# A minibinder for 4,4'-diaponeurosporenoate glycosyltransferase

The target is 4,4'-diaponeurosporenoate glycosyltransferase from Micrococcaceae.

Target sequence: MTAPLDAVVIVVPARNEEALLRRCLVALTGATARFHILFPHVPVSVTVVLDRTTDASDQVIADFAQVEVVHSDAGCVGAARNIGIRRALENTGAPAGHTWILNTDADSVVPRDWIEQHWRLGLEGWDVVVGTVEPVRQELSAHQHLLWRQAHTLAEGHPHIHGANLAFRASAYRELGGFKSIPVHEDREFVHAARAGGLRVRATDLTRIRTSGRHHSTVHNGFASYLSRLPALEVPAEP

Starting binder: MTKREEALLRLKELEKDPDKFEDLVAVYLYSFGLYDPETAKEFMKNPYENMVKAVNEFNEKELRFILDYIDNIEQ

All structures and binding effects here are computed predictions, untested by experiment.

## Helix 2 and target Arg112

Binder Lys20 only grazes target Arg112. Does the binder bind better with K20H?

Result: No, predicted binding is about the same. His20 hydrogen-bonds to Arg112, but lost helix 5 contacts with target Ala27 and Gly30 may offset that.

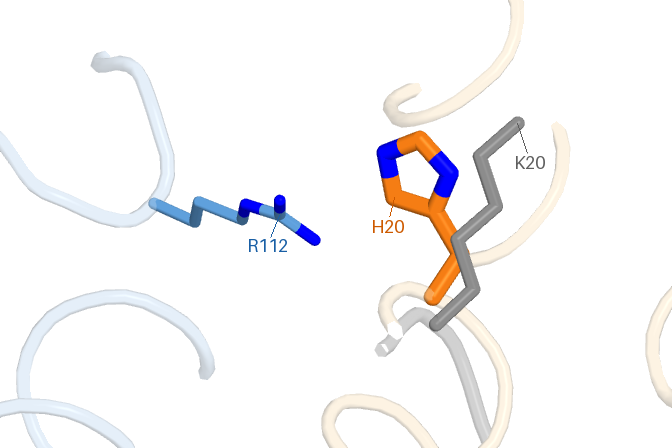
K20H beside target Arg112, with the old side chain gray, the new one orange and target residues blue. These views use one predicted model apiece and draw its polar contacts as dashes; the text counts only contacts that most of the models share.

Binder Asp23 forms salt bridges with target Arg34 and Arg112. How does D23E alter recognition?

Result: Predicted recognition is essentially unchanged. The longer glutamate bridges only to Arg112, suggesting that the Arg34 pairing is dispensable.

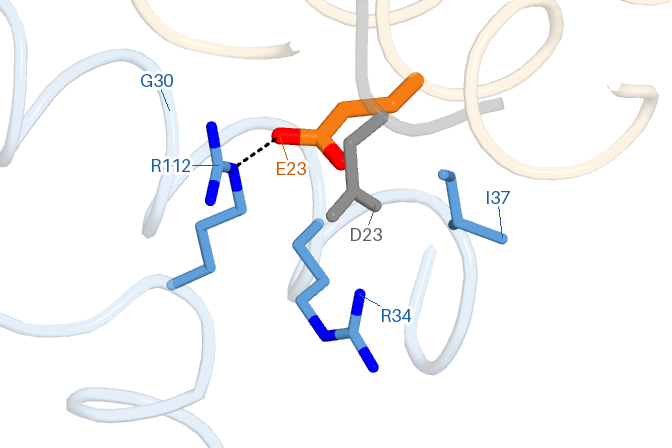
D23E with target Gly30, Arg34, Ile37 and Arg112.

Suppose we can afford only swaps that improve binding. Does D23W, removing that aspartate's charge, qualify?

Result: It doesn't; modelled binding is flat. Trp23 lies against target Gly30 and Arg112 and hydrogen-bonds to the Gly30 backbone, perhaps compensating for the salt bridges.

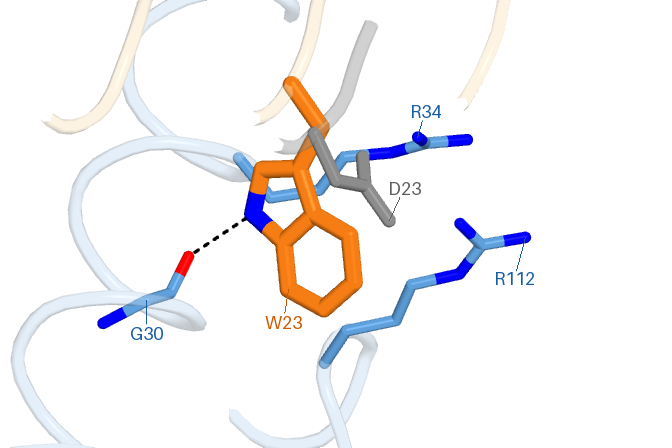
D23W with target Gly30, Arg34 and Arg112.

## Along the target helix

Binder Val27 lightly touches target Thr29, Gly30 and Ala33, while binder Tyr69 rests on target Val26 and Gly30. Would V27K/Y69H be a step backward?

Result: Yes, predicted binding worsens greatly, and the binder cannot be placed reliably. Lysine's charge may suit this uncharged patch poorly, though either swap could be responsible.

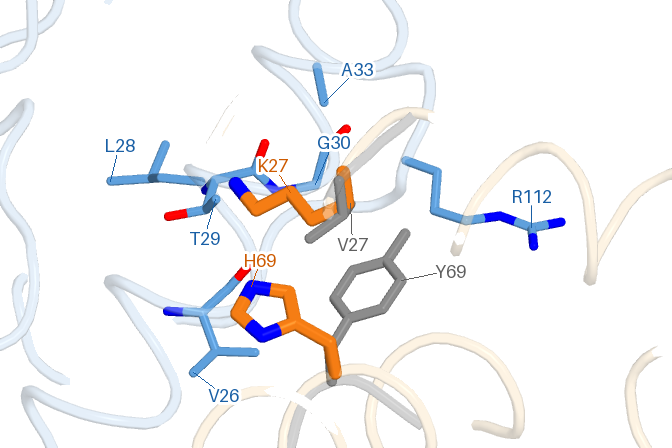
V27K/Y69H laid onto the earlier pose, with target Val26, Leu28, Thr29, Gly30, Ala33 and Arg112.

Binder Ala26 sits against target Ala33 and Ile37. How would you describe the impact of A26L?

Result: Negligible, the prediction suggests. Leu26 keeps only Ile37, and binder Asp23 loses target Arg34, so the added bulk seems to buy nothing.

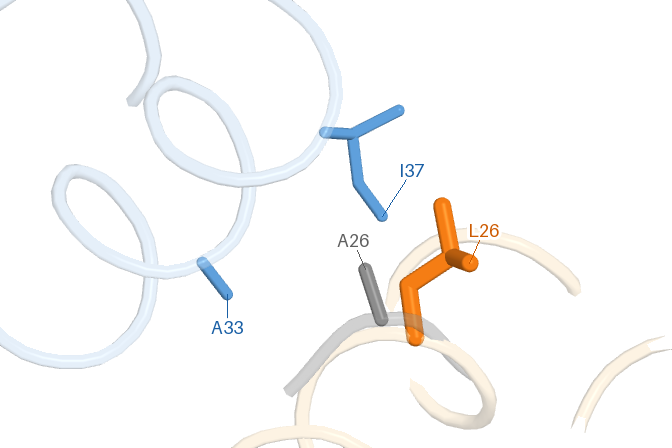
A26L with target Ala33 and Ile37.

Does the binder bind better with Y69W, enlarging the ring that meets target Val26 and Gly30?

Result: No, computed binding is about the same. Trp69 meets target Thr29 instead, and binder Asp68 gains a salt bridge to target Arg22, apparently an even trade.

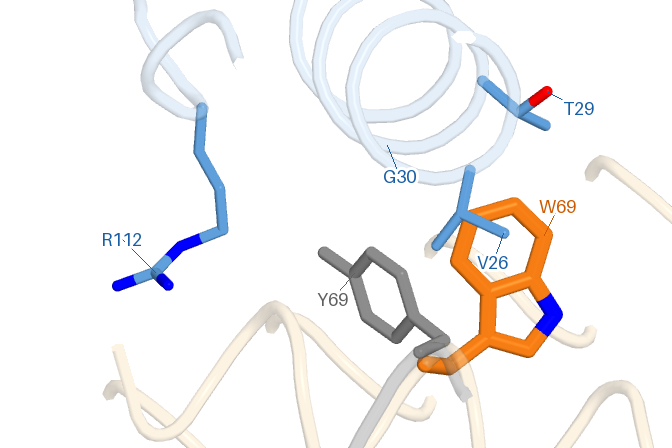
Y69W with target Val26, Thr29, Gly30 and Arg112.

Binder Lys20 and Ile73 skim target Arg112, which shares binder Asp23 with target Arg34. How does K20G/D23T/I73V alter recognition?

Result: Predicted recognition holds steady, although the binder shifts. Thr23 touches target Gly30 and both arginines and hydrogen-bonds to Arg34, again suggesting that neutral contacts can replace the charge.

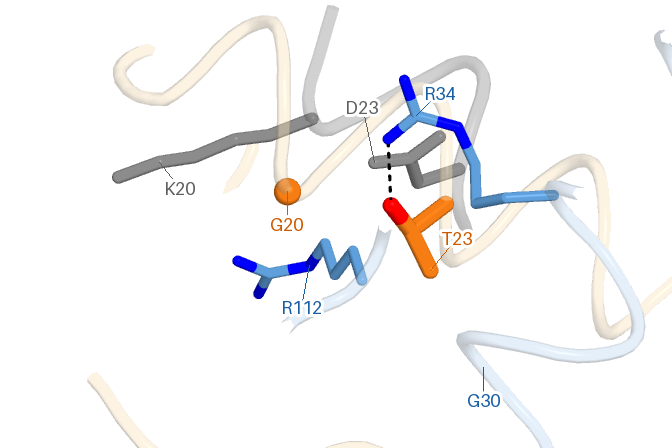
K20G and D23T with target Gly30, Arg34 and Arg112.

Binder Lys61 brushes target Asp63, and binder Tyr69 covers target Val26 and Gly30. Does K61G/Y69W earn a place in our budget?

Result: It doesn't; predicted binding falls sharply, with no dependable pose. Since Y69W alone is neutral, suspicion falls on glycine, which may loosen helix 5.

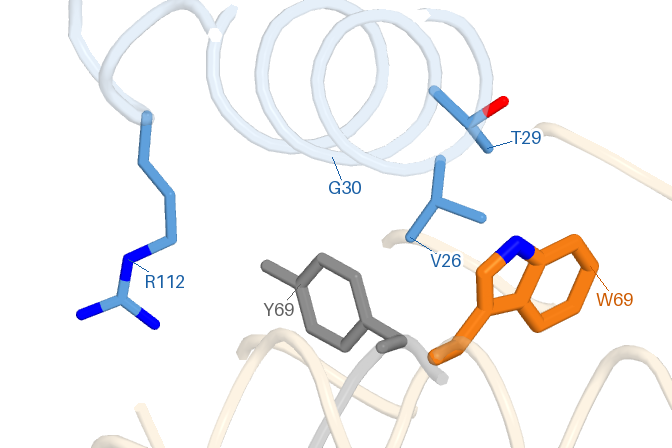
Y69W, from K61G/Y69W, with target Val26, Thr29, Gly30 and Arg112.

Binder Tyr30 nestles among target Thr32, Ala33, His36 and Gln66. Binder Lys61 grazes target Asp63, as binder Asp68 does target Arg22 and Val26. Would Y30Q/K61R/D68K be a step backward?

Result: Yes, a large one in predicted binding, leaving the complex uncertain. Losing the ring and placing lysine near target Arg22 are both plausible causes.

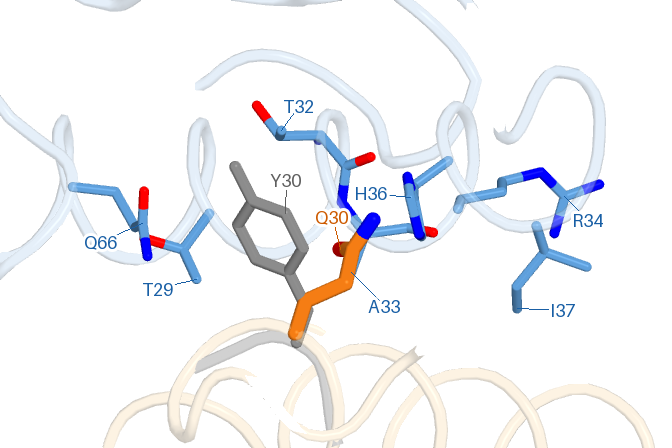
Y30Q laid onto the earlier pose, with target Thr29, Thr32, Ala33, Arg34, His36, Ile37 and Gln66.

## Around target Arg22 and Arg34

Binder Arg64 lies against target Arg22 despite their like charges. What impact would you expect from R64W?

Result: Negative, according to the prediction. Removing the apparent repulsion this way does not help, and without a reliable structure the contacts cannot say why.

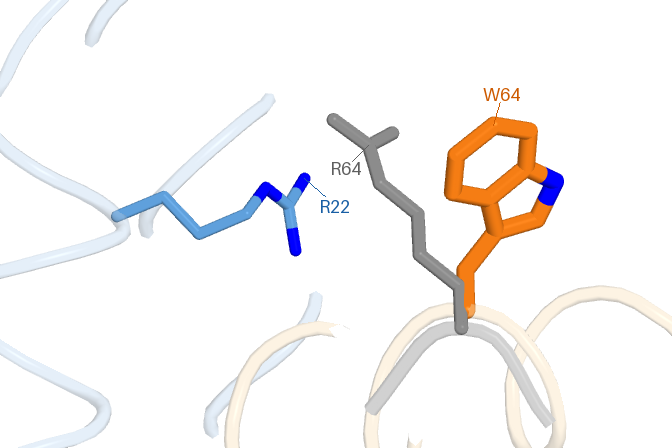
R64W beside target Arg22.

Binder Asp19 pairs with target Arg34 and Arg112, while binder Val27 skims target Thr29, Gly30 and Ala33. How does D19S/V27E alter recognition?

Result: Predicted recognition worsens greatly, and no clear pose emerges. Lost salt bridges or a charge buried at position 27 could explain it.

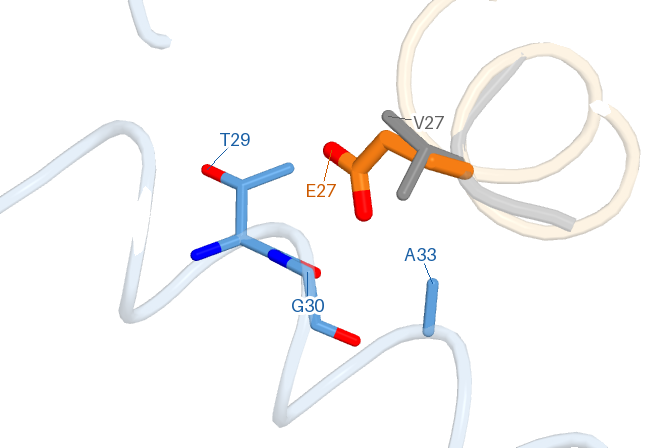
V27E laid onto the earlier pose, with target Thr29, Gly30 and Ala33.

Binder Lys61 sits by target Asp63, binder Arg64 against target Arg22, and binder Tyr69 over target Val26 and Gly30. Does K61M/R64G/Y69R qualify for the budget?

Result: It doesn't; computed binding drops steeply, and the placement is uncertain. A glycine within the helix and the loss of an aromatic ring may both contribute.

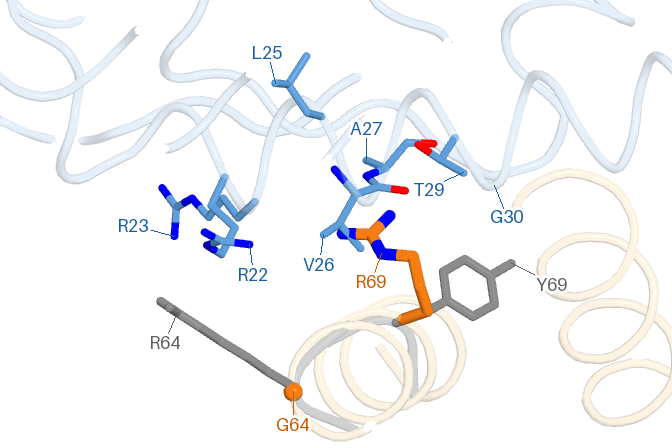
R64G and Y69R laid onto the earlier pose, with target Arg22, Arg23, Leu25, Val26, Ala27, Thr29 and Gly30.

## Helix 5 and its partner, helix 2

The best design so far is still the start. Its Asp23 pairs with target Arg34 and Arg112, its Phe65 meets target Phe64, and its Asn72 touches target Ala27. Would D23E/F65W/N72I be a step backward?

Result: Yes, predicted binding worsens, with no trustworthy pose. D23E alone is neutral, which points toward the bulky tryptophan, the branched isoleucine or both.

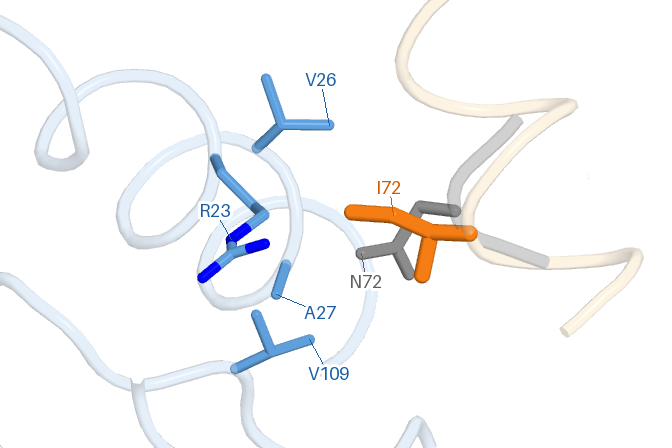
N72I with target Arg23, Val26, Ala27 and Val109.

How would you describe the impact of N72Y alone, replacing the small amide beside target Ala27?

Result: Strongly positive in the prediction, making this the best design so far. Tyr72 contacts target Val26, Ala27, Val109 and Arg112 and hydrogen-bonds to the backbone of target Val110 and Arg112. Its ring and hydroxyl probably span the gap from the target's helix to its loop, outweighing binder Asp23's lost bridge to target Arg34.

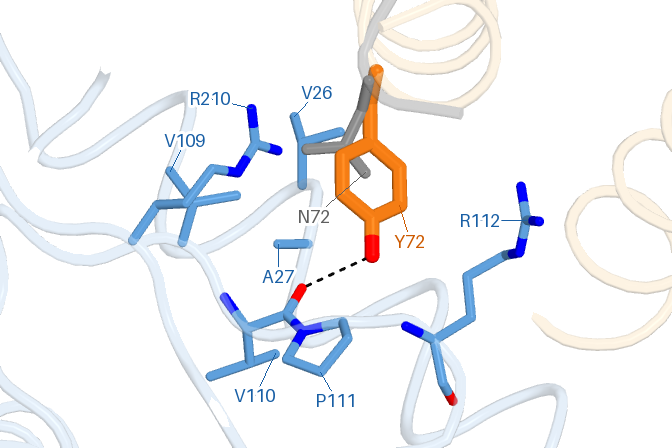
N72Y with target Val26, Ala27, Val109, Val110, Pro111, Arg112 and Arg210.

With Tyr72 retained, binder Asp23 pairs with target Arg112. Binder Tyr30 meets target Thr32, Ala33 and His36 and hydrogen-bonds to Gln66, while binder Ser31 grazes target Thr29. Does the binder bind better with D23K/Y30Q/S31A?

Result: No, predicted binding is far worse, and the pose is unresolved. Lysine may repel Arg112, and both designs containing Y30Q fare badly, though neither isolates it.

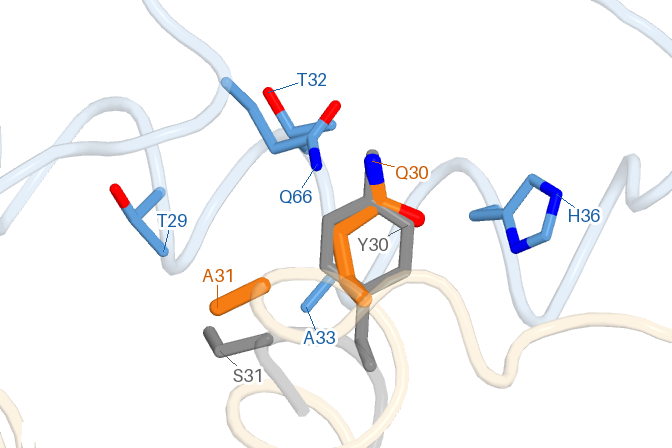
Y30Q and S31A with target Thr29, Thr32, Ala33, His36 and Gln66.

Binder Phe65 now rests against target Thr29 and Phe64. How does F65Y alter recognition?

Result: Modelled recognition worsens greatly. Tyr65 keeps only Phe64, and binder Tyr72 loses its hydrogen bond to target Arg112. The added hydroxyl may be hard to accommodate in a snug, largely nonpolar spot.

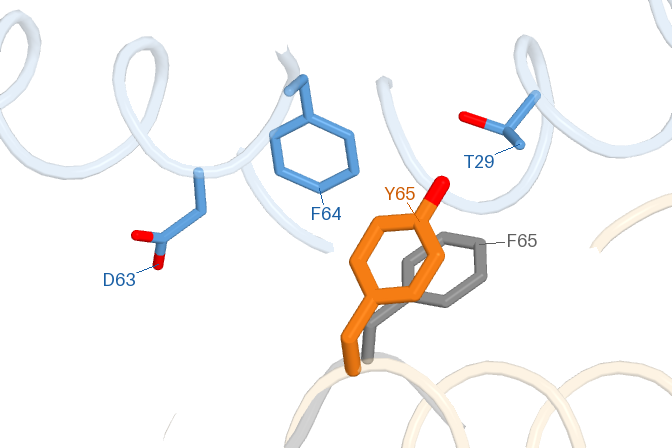
F65Y with target Thr29, Asp63 and Phe64.

## Around target His36, Ile37 and Phe64

In the N72Y design, binder Asp23 bridges to target Arg112, and Tyr35, in a binder loop, leans on target His36. Does D23E/Y35S merit our budget?

Result: It does; predicted binding rises, and both swaps are kept. Glu23 lies along Arg112 and preserves the bridge, while Ser35 hydrogen-bonds to His36. Binder Arg64 replaces Lys61 in pairing with target Asp63, and binder Asp68 pairs with target Arg22. D23E's earlier neutrality hints at the serine, but that comparison lacks Tyr72.

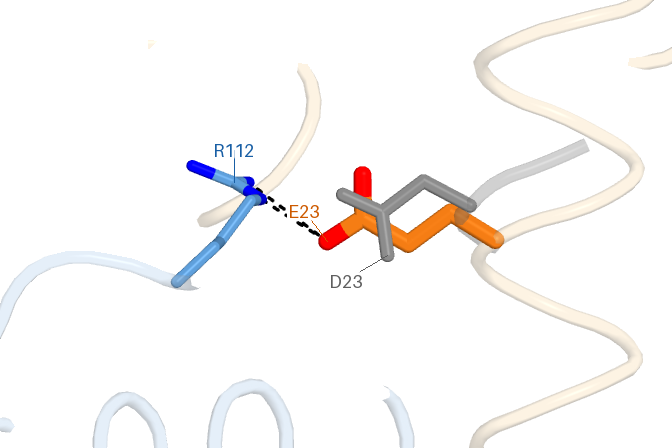
D23E beside target Arg112.

Binder Glu22 and Glu74 make no lasting target contact, while binder Phe65 touches target Thr29 and Phe64. Would E22R/F65L/E74D be a step backward?

Result: No, a predicted step forward, and all three are kept. Binder Arg22 reaches target Ile37, Leu65 retains target Phe64, and Asp74 stays unengaged. Binder Glu23 gains a bridge to target Arg34, although contacts with target His36 are lost. New packing and a compact, nonpolar residue 65 may help, but the credit cannot be divided.

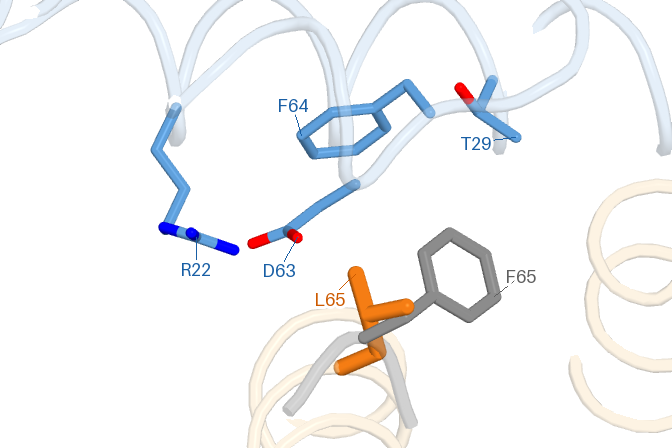
F65L with target Arg22, Thr29, Asp63 and Phe64.

## The whole interface

The best design overall carries E22R/D23E/Y35S/F65L/N72Y/E74D and is predicted to bind far better than the start.

Final binder: MTKREEALLRLKELEKDPDKFRELVAVYLYSFGLSDPETAKEFMKNPYENMVKAVNEFNEKELRLILDYIDYIDQ

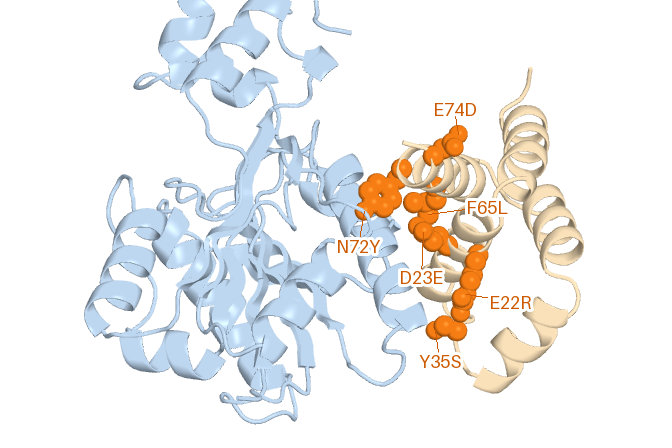
The final complex, with the target pale blue, the binder pale orange and side chains that differ from the start as orange spheres.

What does this target want? The predictions most clearly favor tyrosine at binder position 72, covering target Val26 and Ala27 and hydrogen-bonding to the loop backbone from Val110 to Arg112. They also favor a nonpolar phenylalanine or leucine at 65 against target Phe64.

In the favored design, small nonpolar Ala26 and Val27 and aromatic Tyr30 and Tyr69 of the binder cover the target helix. Binder Glu23 pairs with target Arg34 and Arg112, and binder Asp68 with target Arg22, although position 23 also tolerates neutral residues.

The predictions argue against tyrosine at binder position 65 and tryptophan at 64. More tentatively, because those swaps come in groups, they disfavor charge at 27, lysine at 23 or 68, glycine at 61 or 64, and giving up the large rings at 30 and 69.